The target is the C2 tensin-type domain of mouse Tensin-2.

Target sequence: SSPLFLHYVFVPVLPAFEPNTGFQPFLKIYQSMQLVYTSGVYRIAGPGPQQLCISLEPALLLKGDVMVTCYHKGGQGTDRTLVFRVQFHTCTIHGSRLTFPKDQLDEAWADERFPFQASVEFVFSSS

Starting design, a 71-residue minibinder: MSVLDLLEPGDVIVDVQESEGGYLLIARNLASGIVKILVISVEEFRRLSPEEFARRLAEAQRRAREEAARR

The two are predicted to dock like this:
Amino acid sequence: SSPLFLHYVFVPVLPAFEPNTGFQPFLKIYQSMQLVYTSGVYRIAGPGPQQLCISLEPALLLKGDVMVTCYHKGGQGTDRTLVFRVQFHTCTIHGSRLTFPKDQLDEAWADERFPFQASVEFVFSSS
Amino acid sequence: MSVLDLLEPGDVIVDVQESEGGYLLIARNLASGIVKILVISVEEFRRLSPEEFARRLAEAQRRAREEAARR
Repeated sequence: SSPLFLHYVFVPVLPAFEPNTGFQPFLKIYQSMQLVYTSGVYRIAGPGPQQLCISLEPALLLKGDVMVTCYHKGGQGTDRTLVFRVQFHTCTIHGSRLTFPKDQLDEAWADERFPFQASVEFVFSSS
Repeated sequence: MSVLDLLEPGDVIVDVQESEGGYLLIARNLASGIVKILVISVEEFRRLSPEEFARRLAEAQRRAREEAARR
């Protein structure tokens, strides 16, 4: 199969982390167990319904086995909390979108900070 | 195309924040109250002229008013 360009990561309902300091996500993306992308740490303040859309520009070219992890960087020091992890192979993607409902997200499926309808969606284009 | 094309009727940009490796555009939907956080790279942000950014924001606000009127 051909490689795919990853353009966006959507988190349409954010987990309920620290009420006063909010949510500090960052992404790490691996291809064939090699780190190929690390985002900066974002700071998303405040309570309320929020959607997160992360644009990868330039788009990230991926082929084969992919693992996407999202961490929350809380507190001081180097502590981080795994928010979700998904794995997929690019040859199984037959459209422009791939969605993982909460029950298919490692760690998140049992995490009460994620609401029941939580999901993670990835948007691709062909190479 | 542009991350701004992800805005929907009713979305209004209410803040722009610097972040590691990019910028966060904070949009709030006037009808639902849902906050949309658009993370863009420094390179993408630099390519948005002030005029183009203002034009796209105005278009998003115009769509929001039109959609609210149809409800």

The site centres on the target strand from Gln50 to Ser55, with Glu57 just beyond it. Nearby are the target's loop from Gly40 to Pro49 and strand residues including His7, Tyr8, Phe10 and Val123.

Every structure and outcome here comes from computational prediction, with nothing measured in a lab. Each round mutates the baseline, meaning the best design so far, and is judged against it. The first baseline is the starting design, which cannot be placed on the target with confidence.

Q: If we swap in Val39Ile, is the binder predicted to hold onto the target any differently?

A: Not really; the prediction is much as before. The mutation adds one carbon to a branched hydrophobic side chain in the binder's third strand. Neither version settles into a reliable pose, so there are no contacts to compare. Val39 stays.

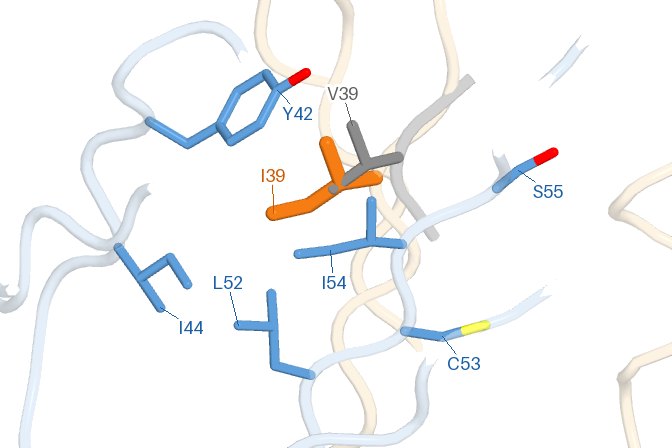
Val39Ile, with the old side chain in gray, the new one in orange, and target residues including Tyr42, Ile54 and Ser55 in blue. In every panel, a dashed line is a polar contact in that particular model; a bond that most other predictions lack is treated as absent in the text.

Q: Is predicted binding better after Val35Arg, or not?

A: Better, yes. The binder now has a defined pose, with Arg35, in its third strand, pairing backbone to backbone with target Gln51. The side chain lies against target Gln50 and hydrogen bonds to it and to the backbone of target Ala45. Arginine's reach and multiple donors plausibly suit a loop with exposed carbonyls. Val35Arg enters the baseline.

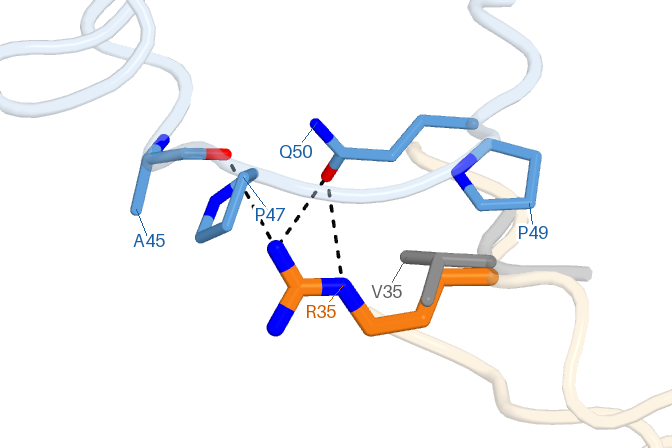
Val35Arg beside target Ala45, Pro47, Pro49 and Gln50.

Q: Arg35Val + Val42Thr: keep or toss, binding-wise?

A: Either, since predicted binding is about the same. Binder Val35 gives up the arginine's side-chain bonds but makes backbone hydrogen bonds with target Pro49 and Gln51. Binder position 42, in the first helix, has no consistent contact in either form. Elsewhere, binder Ser19 gains contacts with target Tyr42 and Arg43, which may compensate. Arginine is therefore not essential to a docked pose, though the baseline retains Arg35 and Val42.

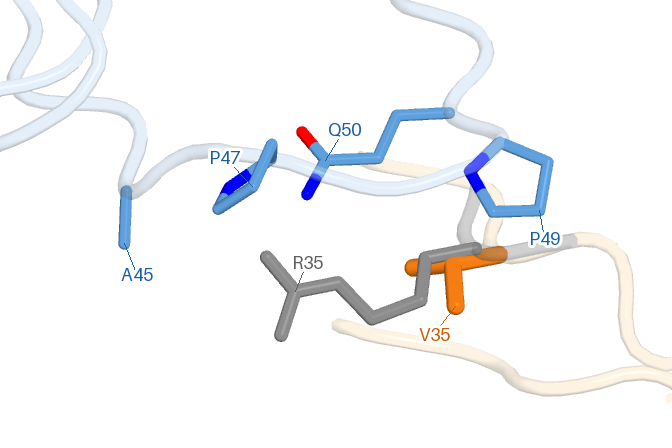
Arg35Val beside target Ala45, Pro47, Pro49 and Gln50.

Q: Is Glu43Arg good or bad news for binding?

A: Good news: predicted binding rises. Glu43, in the binder's first helix, only grazes target Glu57, whereas Arg43 forms a salt bridge with it. Replacing a like charge with an opposite one is the likely reason for the gain. Glu43Arg is carried forward.

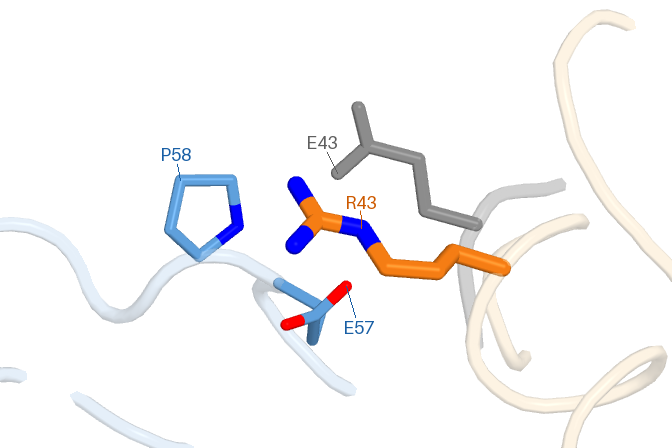
Glu43Arg near target Glu57 and Pro58.

Q: Is the Ile37Thr + Arg43Asp variant going to bind the target better or worse?

A: Worse, by the prediction. In the binder's third strand, Thr37 preserves the isoleucine's packing against target Ile44 and Leu52 and its backbone bonds to target Gln51 and Cys53, but offers less hydrophobic surface. Binder Asp43 loses the salt bridge and returns a negative charge to the vicinity of target Glu57. Either mutation could be responsible, and neither is kept.

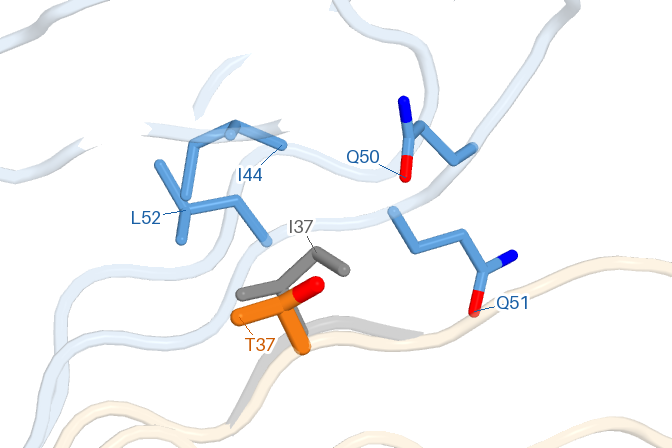
Ile37Thr among target Ile44, Gln50, Gln51 and Leu52.

Q: If we swap in Ile37Phe, does the binder's modelled hold change?

A: Yes, it weakens greatly. Binder Ile37 rests against target Ile44 and Leu52 while its backbone pairs with the target strand; with Phe37, no dependable pose remains. Both side chains are hydrophobic, so shape is the likelier problem: the ring may not fit where the strands must meet. Ile37 stays.

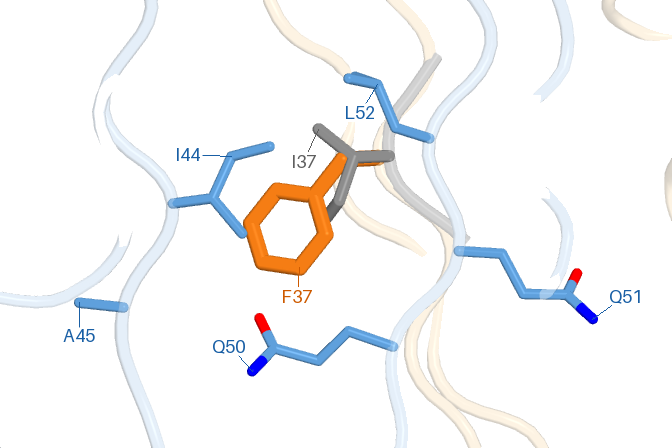
Ile37Phe with target residues including Ile44, Gln51 and Leu52.

Q: Is binding expected to be better after Ser2Val + Val3Phe, or not?

A: Not better; essentially unchanged. Both positions are in the binder's N-terminal loop, and position 2 brushes target Tyr8 either way. Binder Val3 packs against target Tyr8, Cys53 and Ser55, while Phe3 only skims Tyr8 and Ser55. New contacts, from binder Met1 to target His7 and from binder Lys36 and Leu38 to target Cys53, may offset that loss. The baseline stands.

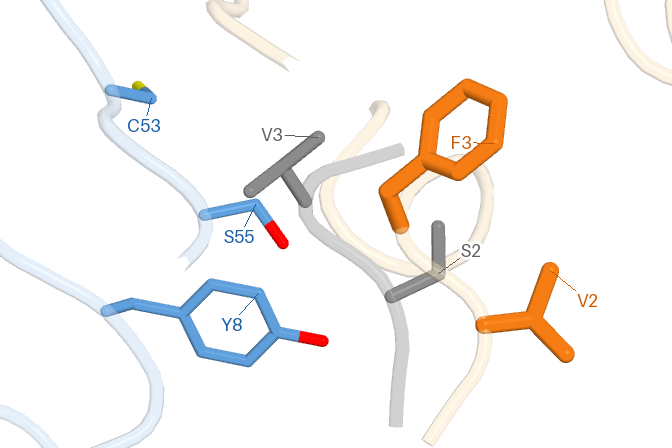
Ser2Val + Val3Phe near target Tyr8, Cys53 and Ser55.

Q: Leu38Tyr: keep or toss?

A: Toss; predicted binding worsens. In the binder's third strand, Tyr38 presses against target Cys53, which leucine hardly reaches. But the pose shifts, and despite some new contacts, binder Leu6 leaves target Cys53, binder Ile34 leaves target Pro49, and binder Glu20 loses its hydrogen bond to the backbone of target Val41. The larger ring seems to gain its contact at the expense of the overall fit.

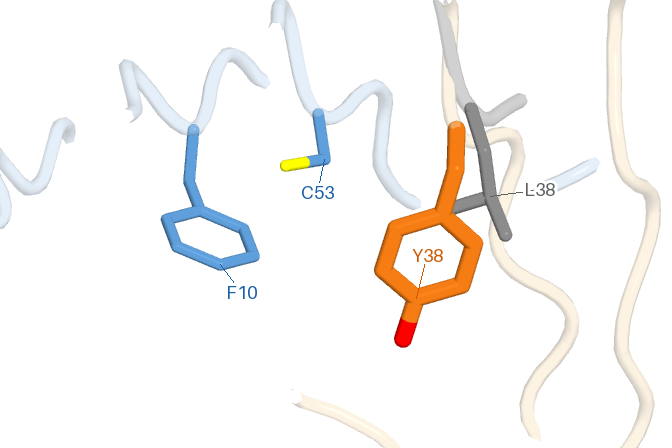
Leu38Tyr next to target Phe10 and Cys53.

Q: Is Val39Trp good or bad news for binding?

A: Bad news: predicted binding suffers severely. Binder Val39 sits against target Tyr42 and Ile54 and makes backbone hydrogen bonds with target Cys53 and Ser55. With tryptophan, the binder can no longer be placed reliably. As at binder position 37, a bulky ring probably keeps the strands from pairing. Val39 stays.

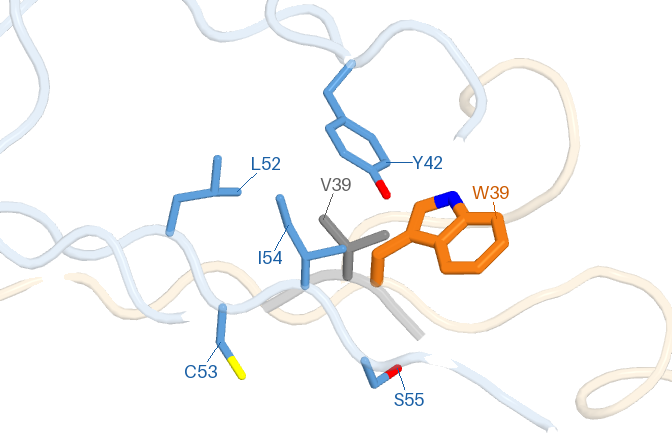
Val39Trp with target residues including Tyr42, Cys53, Ile54 and Ser55.

Q: Is the Ser19Ala + Glu20Val variant predicted to bind better or worse?

A: Worse. Ser19, in the binder's first strand, lightly touches target Val41 and Tyr42, and alanine retains only the touch on Tyr42. In the adjoining binder loop, Val20 still meets target Gly40 but cannot make the glutamate's hydrogen bond to the backbone of target Val41. Removing polar groups here may be the cost, though this round cannot separate the two mutations. Both are dropped.

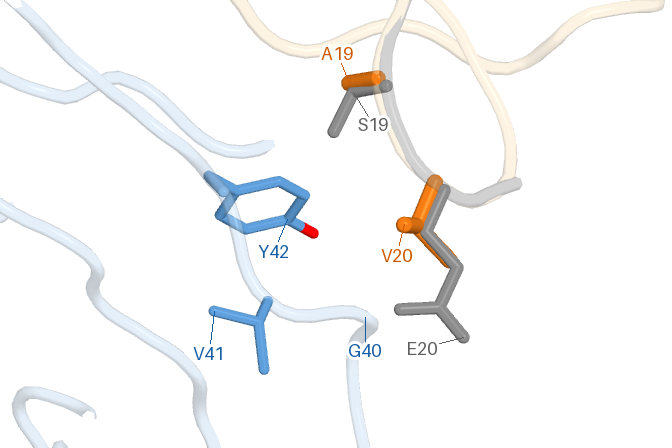
Ser19Ala + Glu20Val beside target Gly40, Val41 and Tyr42.

Q: With Lys36Arg swapped in, does the binder hold on any differently?

A: Yes, its predicted hold weakens. Lys36, in the binder's third strand, lies along target Gln51, while Arg36 hydrogen bonds to it instead. Binder Ile34 loses its packing with target Pro49 and Gln51, and binder Leu6 leaves target Cys53. The charge is conserved, so the broader tip of arginine may be disturbing more than the new contacts repay. Lys36 stays.

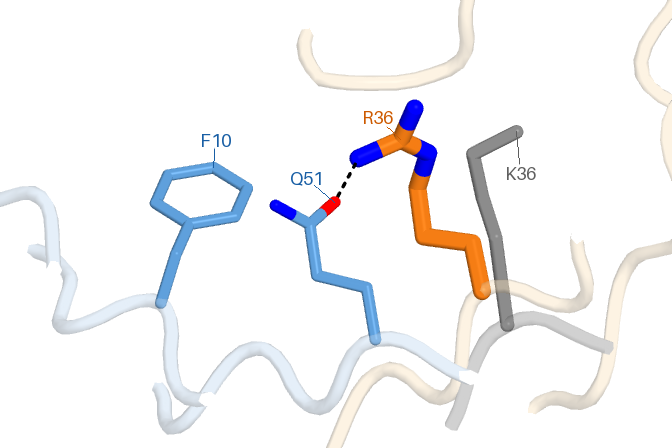
Lys36Arg near target Phe10 and Gln51.

Q: Is predicted binding better after Val3Ala + Gly10Ser, or not?

A: Better, yes, by a wide margin. Where binder Val3 packs against target Tyr8, Cys53 and Ser55, Ala3 keeps the Cys53 contact and hydrogen bonds to Ser55 through its backbone. Binder Val39 also gains a backbone bond to target Ser55, and binder Met1 moves from target Tyr8 to His7, while binder Glu44 lets go of target Ser55 and Glu57.

The smaller side chain may let the N-terminal backbone settle closer. Binder position 10, in a loop, makes no lasting target contact, but serine could affect that loop's shape, so the credit belongs to the pair. Both mutations join the baseline.

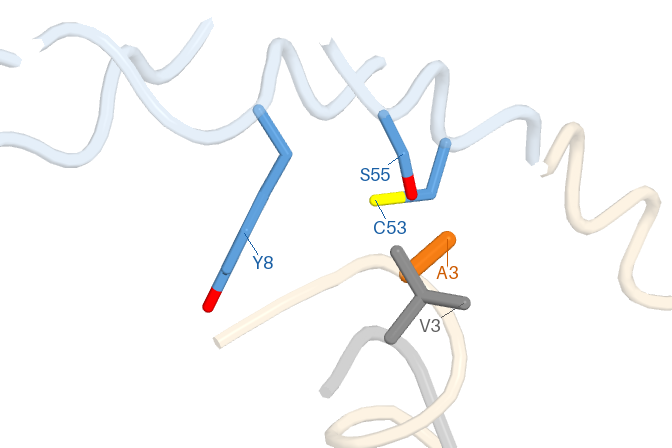
Val3Ala beside target Tyr8, Cys53 and Ser55.

Q: Ser2Tyr: keep or toss, binding-wise?

A: Toss; predicted binding falls sharply. Binder Ser2 grazes target Tyr8 and Ser55, and Tyr2 grazes only Tyr8. Its neighbours change more: binder Met1 leaves target His7 and Val123 for Tyr8 and Arg97, and binder Ala3 loses its backbone bond to target Ser55. The large ring appears to unsettle the N-terminal loop while adding little itself.

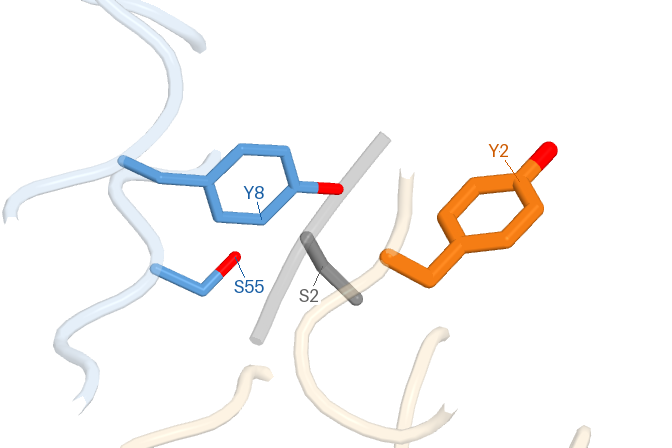
Ser2Tyr near target Tyr8 and Ser55.

Q: Is Ser2Asp good or bad news for binding?

A: It is neutral news, as predicted binding hardly moves. Binder Asp2 has the same faint contacts with target Tyr8 and Ser55 as serine. Binder Met1 gains a backbone hydrogen bond to target His7, while binder Val39 loses one to target Ser55. This suggests that the position tolerates a negative charge more readily than bulk. The baseline keeps Ser2.

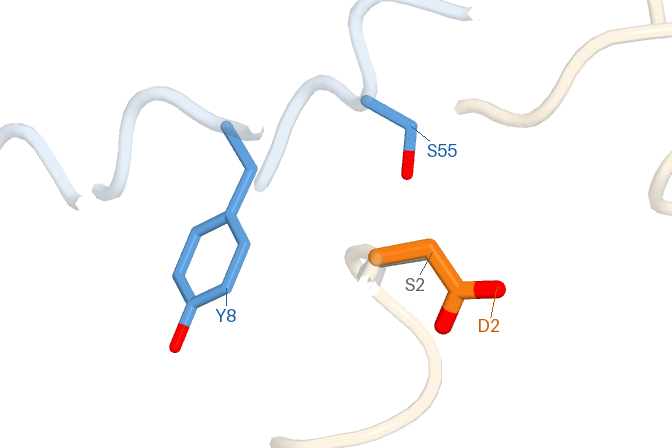
Ser2Asp near target Tyr8 and Ser55.

Q: Is the Ile40Asn variant expected to bind the target better or worse?

A: Far worse. Ile40, at the end of the binder's third strand, scarcely meets target Ser55, and Asn40 gains a hydrogen bond to target Glu57. However, the N-terminal contacts rearrange: binder Ala3 and Leu6 come off target Cys53, and binder Met1 comes off target Val123. Isoleucine may support the binder's own fold in a way that polar asparagine cannot. Ile40 stays.

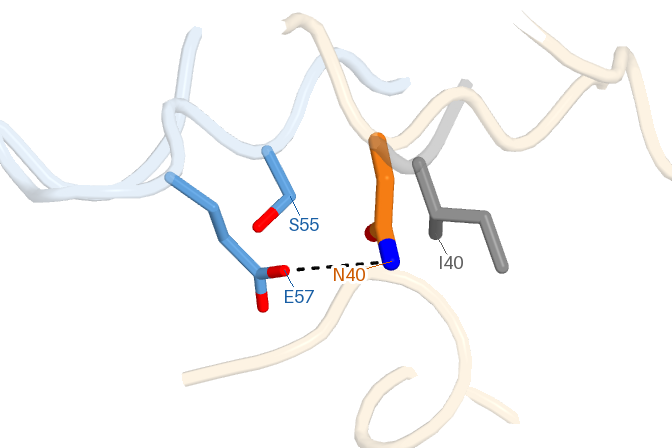
Ile40Asn next to target Ser55 and Glu57.

Q: If we swap in Glu20Ile, does the binder hold onto the target any differently?

A: Yes, its modelled hold is much weaker. Binder Glu20 rests on target Gly40, whereas Ile20 rests on Val41. Binder Leu24 loses target Tyr42, and the N-terminal contacts rearrange again. Both variants with a branched hydrophobic residue at position 20 fare worse, which suggests that this loop prefers a polar, flexible one. The earlier hydrogen bond to target Val41 cannot explain both results, because the present baseline already lacks it. Glu20 stays.

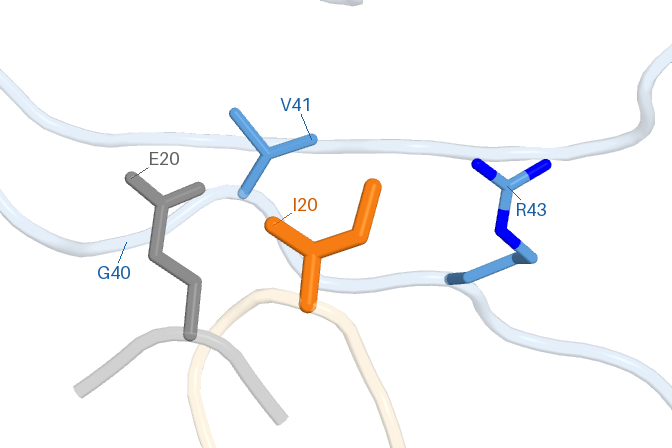
Glu20Ile beside target Gly40, Val41 and Arg43.

The best design overall is Val3Ala + Gly10Ser + Val35Arg + Glu43Arg. It has a confidently modelled interface and is predicted to bind far better than the start.

Final sequence: MSALDLLEPSDVIVDVQESEGGYLLIARNLASGIRKILVISVREFRRLSPEEFARRLAEAQRRAREEAARR

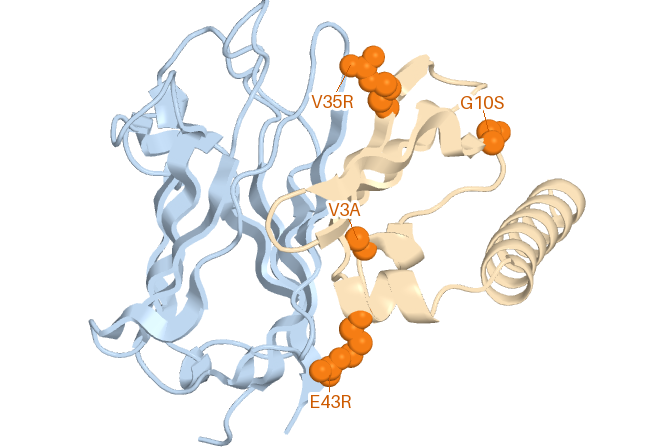
The whole final complex, with the target in pale blue, the binder in pale orange and the side chains that differ from the start as orange spheres.

The predictions favor a binder that pairs a strand with the target's Gln51 to Ser55 stretch. Binder Ile37 and Val39 carry that pairing, with compact, branched hydrophobic side chains against target Ile44 and Leu52, and Tyr42 and Ile54, respectively. Binder Ile34 and Lys36 add packing around target Pro49 and Gln51. Binder Arg35 extends the pairing and bonds to the target loop at Ala45 and Pro47, although valine does about as well when accompanied by Thr42.

Around the strand, the predictions favor an N-terminal loop with hydrophobic Met1 on target His7 and Val123, and Leu6 on target Tyr8, Phe10 and Cys53. They also favor a small residue at binder position 2 and Ala3 together with Ser10. Binder Glu20 and Leu24 cover target Gly40 and Tyr42. Arginine is preferred over glutamate at binder position 43, although its salt bridge to target Glu57 is not among the final contacts.

The changes to avoid, on these predictions, are aromatic rings at binder positions 2, 37, 38 and 39, arginine at 36, asparagine at 40, and branched hydrophobic residues at 20. A new local contact does not by itself improve predicted binding, and it can come with the loss of packing elsewhere.